Biochemist: This site on a nuclear transport factor 2 family protein from Actinomycetota mixes acidic side chains with small nonpolar patches. How does a nanobody accommodate both?

The target is MASTDQTHATAATFRSAVERWDVAAIAELLAPEIVFHSPVTFHPFLGRETVAKLLTLVGQTFENFRYTDELQSDGAHALIFRASIEGKELEGIDLLRVDEDGLIADFTVMLRPLSGLVPFAQAMGEKAAQAGVQSTRA

The starting nanobody is QVQLQESGGGLVQAGGSLRLSCTTSGFTSSIRFMSWFRQAPGEEREFVGRINLLIDSARYADSVKGRFTISRDNAKNTFYLQMNSLKTEDTAVYYCAAHLLLDDLDYWGQGTQVTVSS

Structure prediction before any mutation:
């Protein structure tokens, strides 16, 4: 699997691209068969194209986004962030797992608190519906 | 137009070393991966190794791990495959390939013959 150094390098590149909201650069770091686990929906989103569209909408939804901390383990890298929506402060985790080619293969986002998560989920639901972005279904 | 040209192939004794070069031209700003493949007569093309240019990290097939190393010289637009501790089963035509996306190979070199004698 990816080495600790490889995972760190990918996470650092991803952080830089997200801080610029450079969706093309972000998309280049995604594995073709990436699995994205939303903080809002149970079923994941699949594939580079779908996930890149989703992340574009996220960038249009968060205000004052910044990464504040990071943690690393064997096989995973977590980037901790803060942002706001409608004056409500949020804190979240971008949990990244990287494949042997150095591409993000699994991407989980966690958010707190509920008072920020609810308006985020509402705004994202509207944008995703308008853009035709859907998670998988069982 | 992107062109890839391998060089440095030849005859080498088992246990020896050889360095292959892959010189690129006309298309460097959108290359995301550079791979080496090999093909022996009558066999299917086999993955050797790949470097991810976004993070400067490489991975290798199990059969060559610890013996082969991919490197680059940006000033010369050249990628290298350093092959050490060569075995007769390493005998093949070696190809470099440039990828814009991992799931789609855009450009291939013409190949260079490596022959490892016992």
């Amino acid at each position: 699997m990816a080495s600790t150094d490889q995972t760190h390098a990918t996470a650092a590149t991803f952080r830089s691209a997200v801080e610029r909201w450079d969706v093309a650069a972000i998309a280049e770091l995604l594995a073709p068969e990436i699995v994205f686990h939303s903080p809002v929906t149970f079923h994941p989103f699949l594939g580079r194209e779908t996930v890149a569209k989703l992340l574009t909408l996220v960038g249009q939804t968060f205000e004052n986004f910044r990464y504040t901390d990071e943690l690393q383990s064997d096989g995973a890298h977590a980037l901790i962030f803060r942002a706001s929506i409608e004056g409500k402060e949020l804190e979240g985790i971008d949990l990244l797992r990287v494949d042997e080619d150095g591409l993000i293969a699994d991407f989980t986002v966690m958010l707190r608190p509920l008072s920020g998560l609810v308006p985020f989920a509402q705004a994202m639901g509207e944008k995703a519906a308008q853009a035709g972005v859907q998670s998988t279904r069982a | 137009q992107v062109q890839l040209q391998e060089s440095g192939g030849g005859l080498v004794q088992a246990g020896g070393s050889l360095r292959l070069s892959c010189t690129t031209s006309g298309f460097t700003s959108s290359i995301r991966f550079m791979s080496w493949f090999r093909q022996a007569p009558g066999e299917e093309r086999e993955f050797v190794g790949r470097i991810n240019l976004l993070i400067d990290s490489a991975r290798y097939a199990d059969s060559v791990k610890g013996r082969f190393t991919i490197s680059r010289d940006n000033a010369k637009n050249t990628f290298y495959l350093q092959m050490n501790s060569l075995k007769t089963e390493d005998t093949a035509v070696y190809y470099c390939a440039a990828h814009l996306l991992l799931d789609d190979l855009d450009y291939w070199g013409q190949g260079t013959q490596v022959t490892v004698s016992s």

Structural biologist: The structures and binding changes here are all computed, not measured. I number each chain sequentially, without an antibody scheme. Every edit is to the nanobody, and each candidate is compared with the baseline, the best design so far.

Biochemist: Is Leu101Gly, in CDR3, beneficial, detrimental or neutral?

Structural biologist: Beneficial, by prediction, and it enters the baseline. Leucine only grazes target Arg48, and glycine makes no lasting contact, so the contacts don't explain the gain.

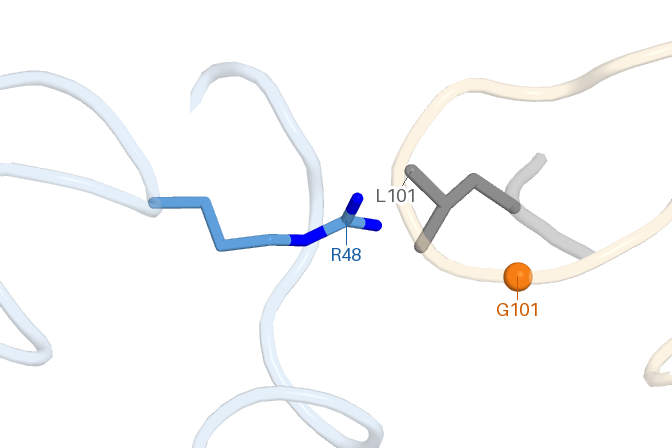
Leu101Gly beside target Arg48, with the old side chain gray, the new one orange and target residues blue. The close-ups each come from a single predicted structure, whose polar contacts are dashed; the discussion ignores those that don't recur across predictions.

Biochemist: Suppose CDR2 takes Leu54Asp. Is binding predicted to drop?

Structural biologist: Yes, sharply. Leucine rests against target Glu28 and Leu29, whereas the aspartate candidate has no reliable placement. Its carboxylate probably repels Glu28.

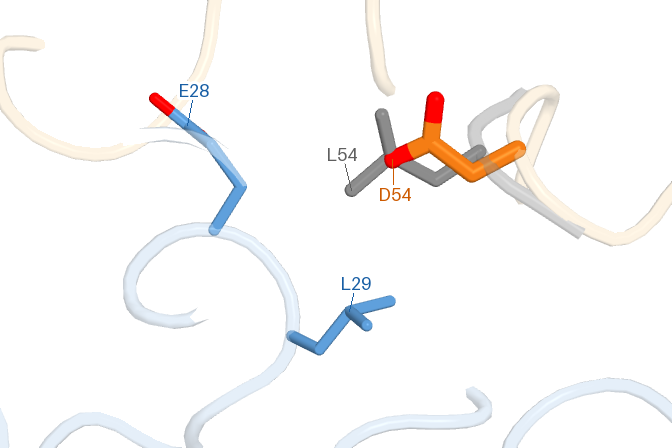
Leu54Asp beside target Glu28 and Leu29.

Biochemist: What does Ile55Tyr, next door, do to affinity?

Structural biologist: It greatly reduces predicted affinity. Isoleucine fits against target Ala9, Thr10 and Gly102. With tyrosine no convincing complex emerges, perhaps because the ring is too large there.

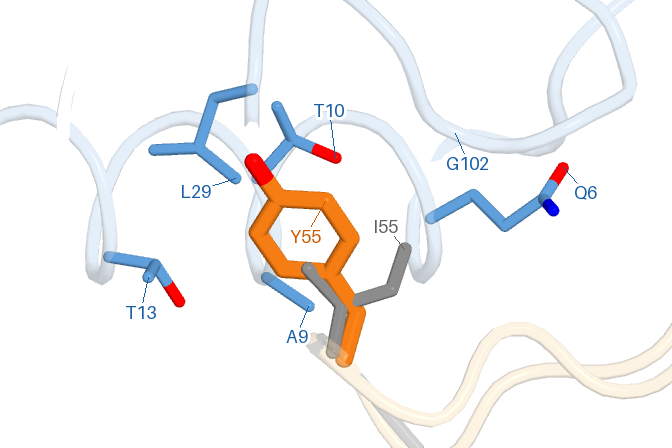
Ile55Tyr, overlaid on the baseline pose, near target Ala9, Thr10 and Gly102.

Biochemist: Do Phe33Pro, Arg59Asn and Leu102Tyr, one in each CDR, compromise recognition?

Structural biologist: Yes, severely, and the model cannot place this candidate confidently. In the baseline, Phe33 lies against target Asp101 and Leu103, Arg59 pairs with target Glu100 and Asp101, and Leu102 meets target Ala27, Glu28 and Arg48. Any of the edits could be responsible.

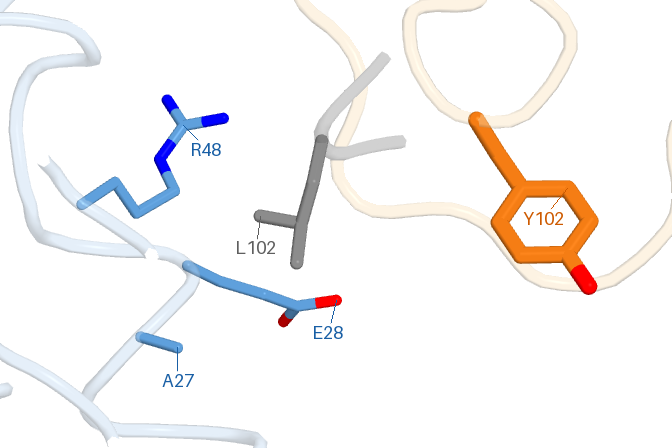
Leu102Tyr, overlaid on the baseline pose, near target Ala27, Glu28 and Arg48.

Biochemist: Which label fits Ser29Asp, Leu54Arg and Asp106Glu together?

Structural biologist: Beneficial, in the model, and all three carry forward. Arg54 gives up leucine's contact with target Leu29 but still lies along Glu28, now with a salt bridge. That is the likeliest cause, though it isn't isolated: position 29 in CDR1 and position 106 in CDR3 make no stable contact before or after.

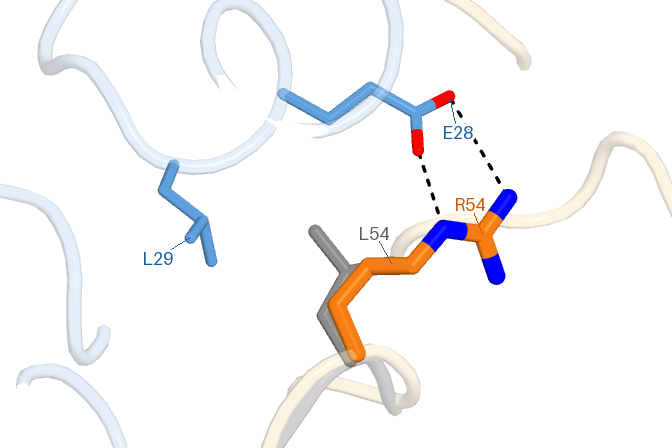
Leu54Arg beside target Glu28 and Leu29.

Biochemist: Assume Ser57Lys and Arg59Tyr enter CDR2. Does predicted binding fall?

Structural biologist: Yes, steeply, leaving no dependable pose. Ser57 hydrogen-bonds to target Gln6 in the baseline, and Arg59 bridges to Glu100 and Asp101. Tyrosine cannot form those salt bridges, and a nearby lysine apparently doesn't compensate.

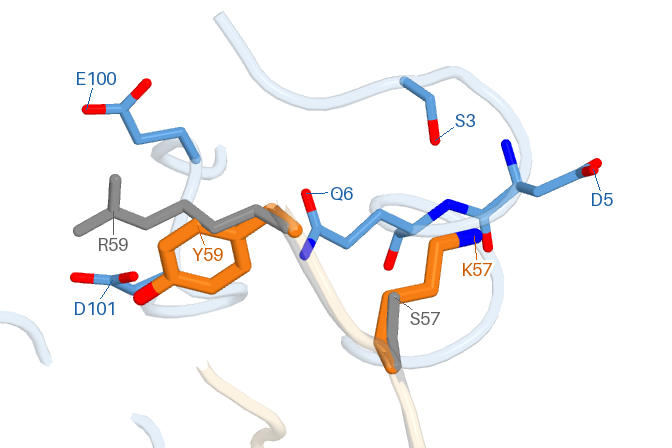
Ser57Lys and Arg59Tyr, overlaid on the baseline pose, near target Gln6, Glu100 and Asp101.

Biochemist: How do Phe33Tyr and Leu102Val affect affinity?

Structural biologist: Predicted affinity plunges, and the placement becomes uncertain. Tyrosine adds a hydroxyl to the ring facing target Asp101 and Leu103, while valine may be too short to cover Ala27, Glu28 and Arg48. Their effects can't be separated.

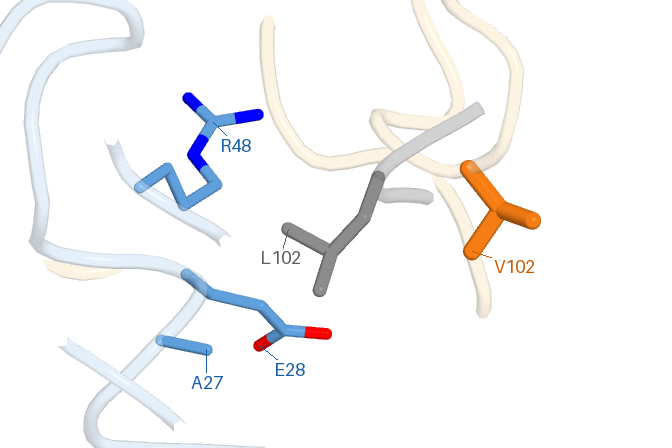
Leu102Val beside target Ala27, Glu28 and Arg48.

Biochemist: Does recognition suffer with Asn52Val, Arg54Tyr and Ser57Arg in CDR2?

Structural biologist: Yes, badly, with no trustworthy complex predicted. The original side chains hydrogen-bond to the target's Asp101 backbone, pair with Glu28 and hydrogen-bond to Gln6, respectively. Replacing so much polar chemistry at once probably unseats the loop.

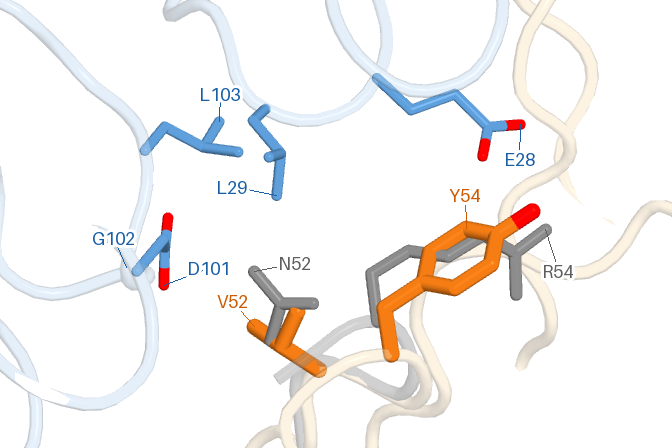
Asn52Val and Arg54Tyr, overlaid on the baseline pose, near target Glu28, Leu29 and Asp101.

Biochemist: Ser57Phe with Leu100Val: beneficial, detrimental or neutral?

Structural biologist: Predicted beneficial, so both join the baseline. Position 57 trades its hydrogen bond to target Gln6 for ring packing against Asp5 and Gln6. CDR3 position 100 has no persistent contact either way, so I suspect the ring's broader coverage of the helix, without excluding a role for valine.

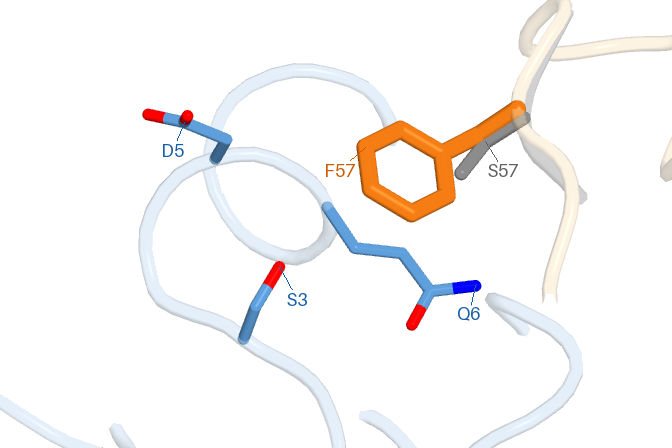
Ser57Phe beside target Ser3, Asp5 and Gln6.

Biochemist: With Phe57Met and Arg59Tyr, is binding expected to drop?

Structural biologist: Yes, it's predicted to drop. Methionine keeps target Asp5 and Gln6 and adds Ala9. Tyrosine still touches Glu100 and Asp101, but offers a hydrogen bond to Asp101 in place of the salt bridges, probably a poor exchange. Nanobody Ile55 also loses target Gly102.

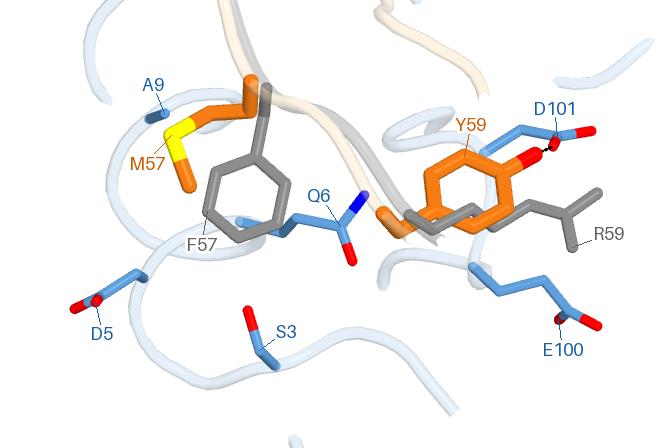
Phe57Met and Arg59Tyr near target Asp5, Gln6, Ala9, Glu100 and Asp101.

Biochemist: What does His99Lys, in CDR3, do to affinity?

Structural biologist: It leaves predicted affinity about level, and the baseline keeps histidine. Neither residue steadily touches the target. A salt bridge appears between nanobody Asp104 and target Arg48, without evident benefit.

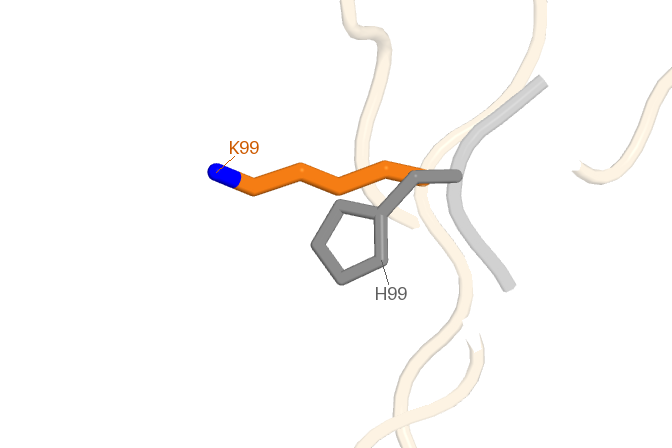
His99Lys, with no target residue close enough to draw.

Biochemist: Do Phe33His and Arg50Ser compromise recognition?

Structural biologist: Yes, modelled recognition deteriorates greatly, with no clear docking position. Histidine puts a more polar ring by target Leu103, and serine cannot reproduce the salt bridge from CDR2's Arg50 to target Asp101. Both could matter.

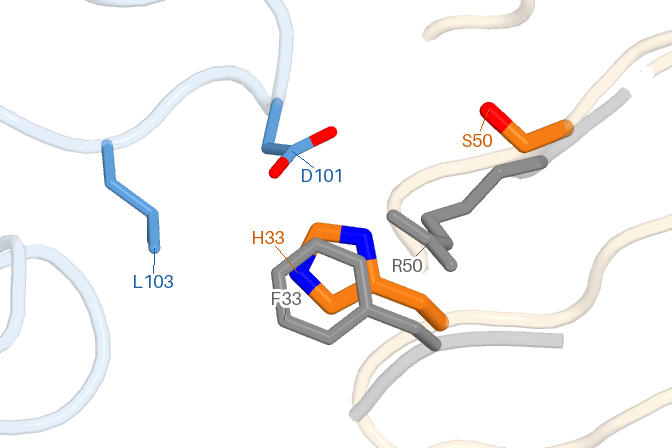
Phe33His and Arg50Ser beside target Asp101 and Leu103.

Biochemist: How would you label Arg54Ile, Val100Ser and Glu106Asp?

Structural biologist: Strongly detrimental, by prediction. Isoleucine touches target Glu28 and Leu29 but forfeits the salt bridge, while positions 100 and 106 still lack steady contacts. Among other shifts, nanobody Arg32 swaps its hydrogen bond to the Glu28 backbone for a salt bridge, apparently no substitute for Arg54's.

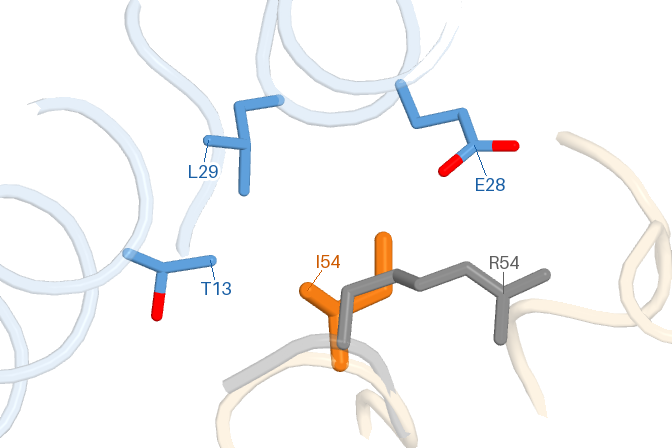
Arg54Ile beside target Thr13, Glu28 and Leu29.

Biochemist: Assume Phe33Ile alone. Does predicted binding decline?

Structural biologist: Yes, dramatically. Phenylalanine covers target Asp101 and Leu103, whereas isoleucine merely brushes Leu103. New polar contacts elsewhere don't rescue it. This single edit suggests that hydrophobicity isn't enough without the ring's shape and reach.

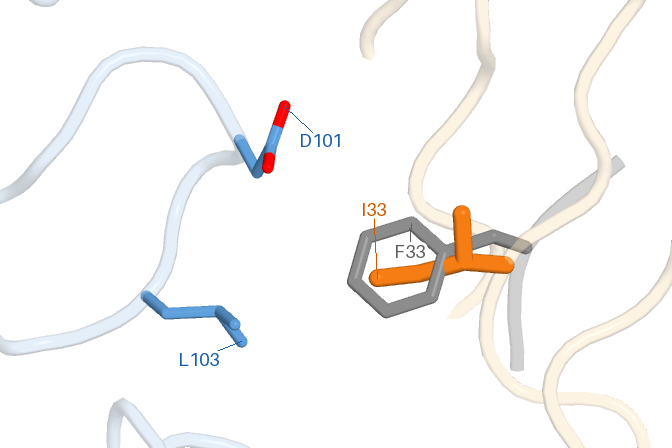
Phe33Ile beside target Asp101 and Leu103.

Biochemist: What happens to affinity with Ile55Phe?

Structural biologist: It falls in the model. The ring keeps target Ala9 and Thr10 and reaches Thr13 and Leu29, but loses Gly102, and nanobody Arg54 stops packing against target Glu28. As with tyrosine here, extra bulk seems to spoil the fit.

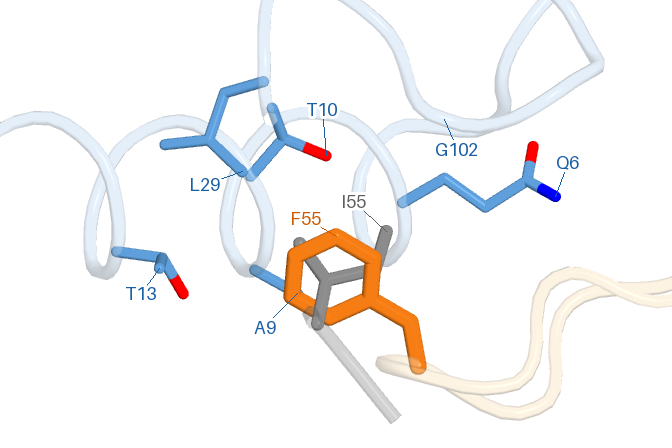
Ile55Phe near target Ala9, Thr10, Thr13, Leu29 and Gly102.

Biochemist: Is recognition impaired by Phe33Tyr with Arg50Pro?

Structural biologist: Yes, heavily, and the prediction settles on no credible arrangement. Proline removes the charge that pairs with target Asp101 and may distort the nanobody's backbone, so the hydroxyl's own effect near Leu103 remains unknown.

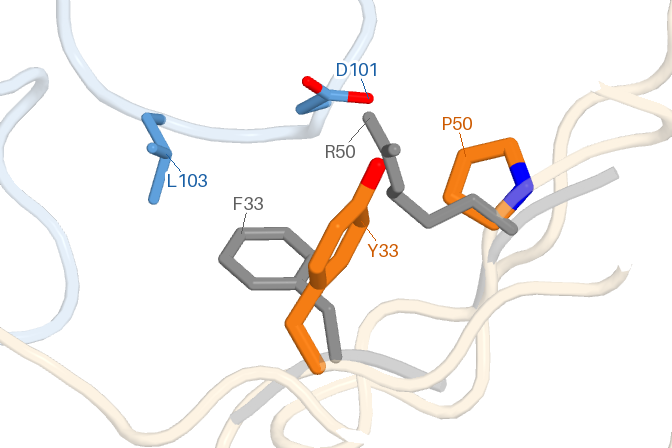
Phe33Tyr and Arg50Pro, overlaid on the baseline pose, near target Asp101 and Leu103.

Biochemist: Is Arg54Ile with Gly101Pro beneficial, detrimental or neutral?

Structural biologist: Very detrimental, as computed. Isoleucine again exchanges the salt bridge to target Glu28 for contact with Leu29. Proline just skims target Arg48, and nanobody Leu102 loses its backbone hydrogen bond to that residue. Lost charge and a stiffer loop may both contribute.

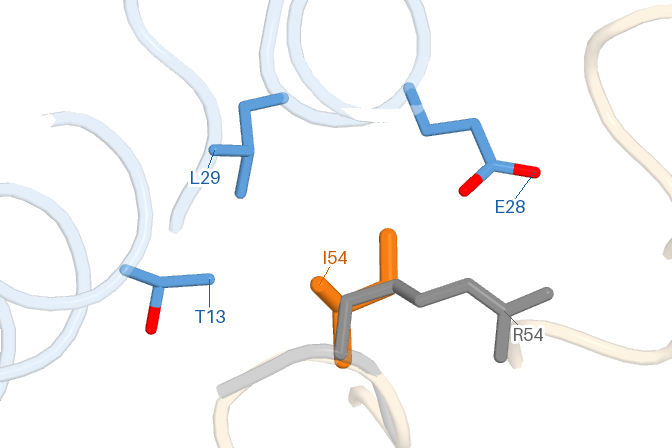
Arg54Ile near target Thr13, Glu28 and Leu29.

Biochemist: Which design comes out best overall?

Structural biologist: The one carrying Ser29Asp, Leu54Arg, Ser57Phe, Leu100Val, Leu101Gly and Asp106Glu. Its predicted binding is far better than the starting design's, and its interface is confidently modelled.

Its sequence is QVQLQESGGGLVQAGGSLRLSCTTSGFTDSIRFMSWFRQAPGEEREFVGRINLRIDFARYADSVKGRFTISRDNAKNTFYLQMNSLKTEDTAVYYCAAHVGLDDLEYWGQGTQVTVSS

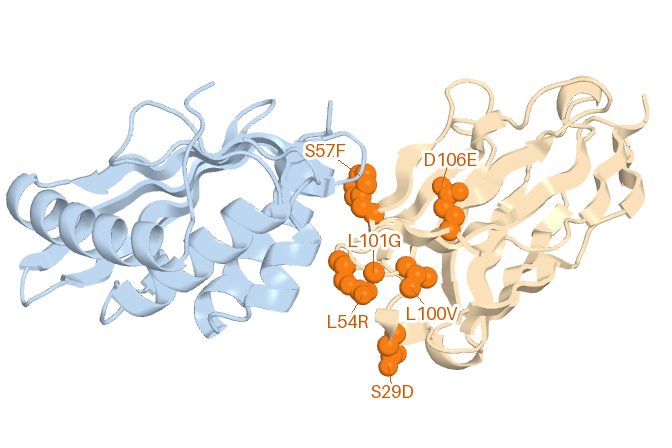
The final complex, with the target pale blue, the nanobody pale orange and side chains that differ from the start as orange spheres.

Biochemist: So what does this target want from a binder?

Structural biologist: The predictions favor positive charges facing its acids: nanobody Arg54 at target Glu28, Arg50 at Asp101, and Arg59 at Glu100 and Asp101. Nanobody Arg32 and Asn52 add hydrogen bonds to the target's backbone.

They also favor closely fitted packing: Phe33 against target Asp101 and Leu103, a compact Ile55 against Ala9, Thr10 and Gly102, Phe57 over Asp5 and Gln6, and Leu102 against Ala27, Glu28 and Arg48, with glycine before it in the loop.

Single edits argue against aspartate at nanobody position 54, aromatic bulk at 55 and isoleucine at 33. Combined edits suggest, less directly, that a binder should avoid giving up the arginines at 50, 54 and 59.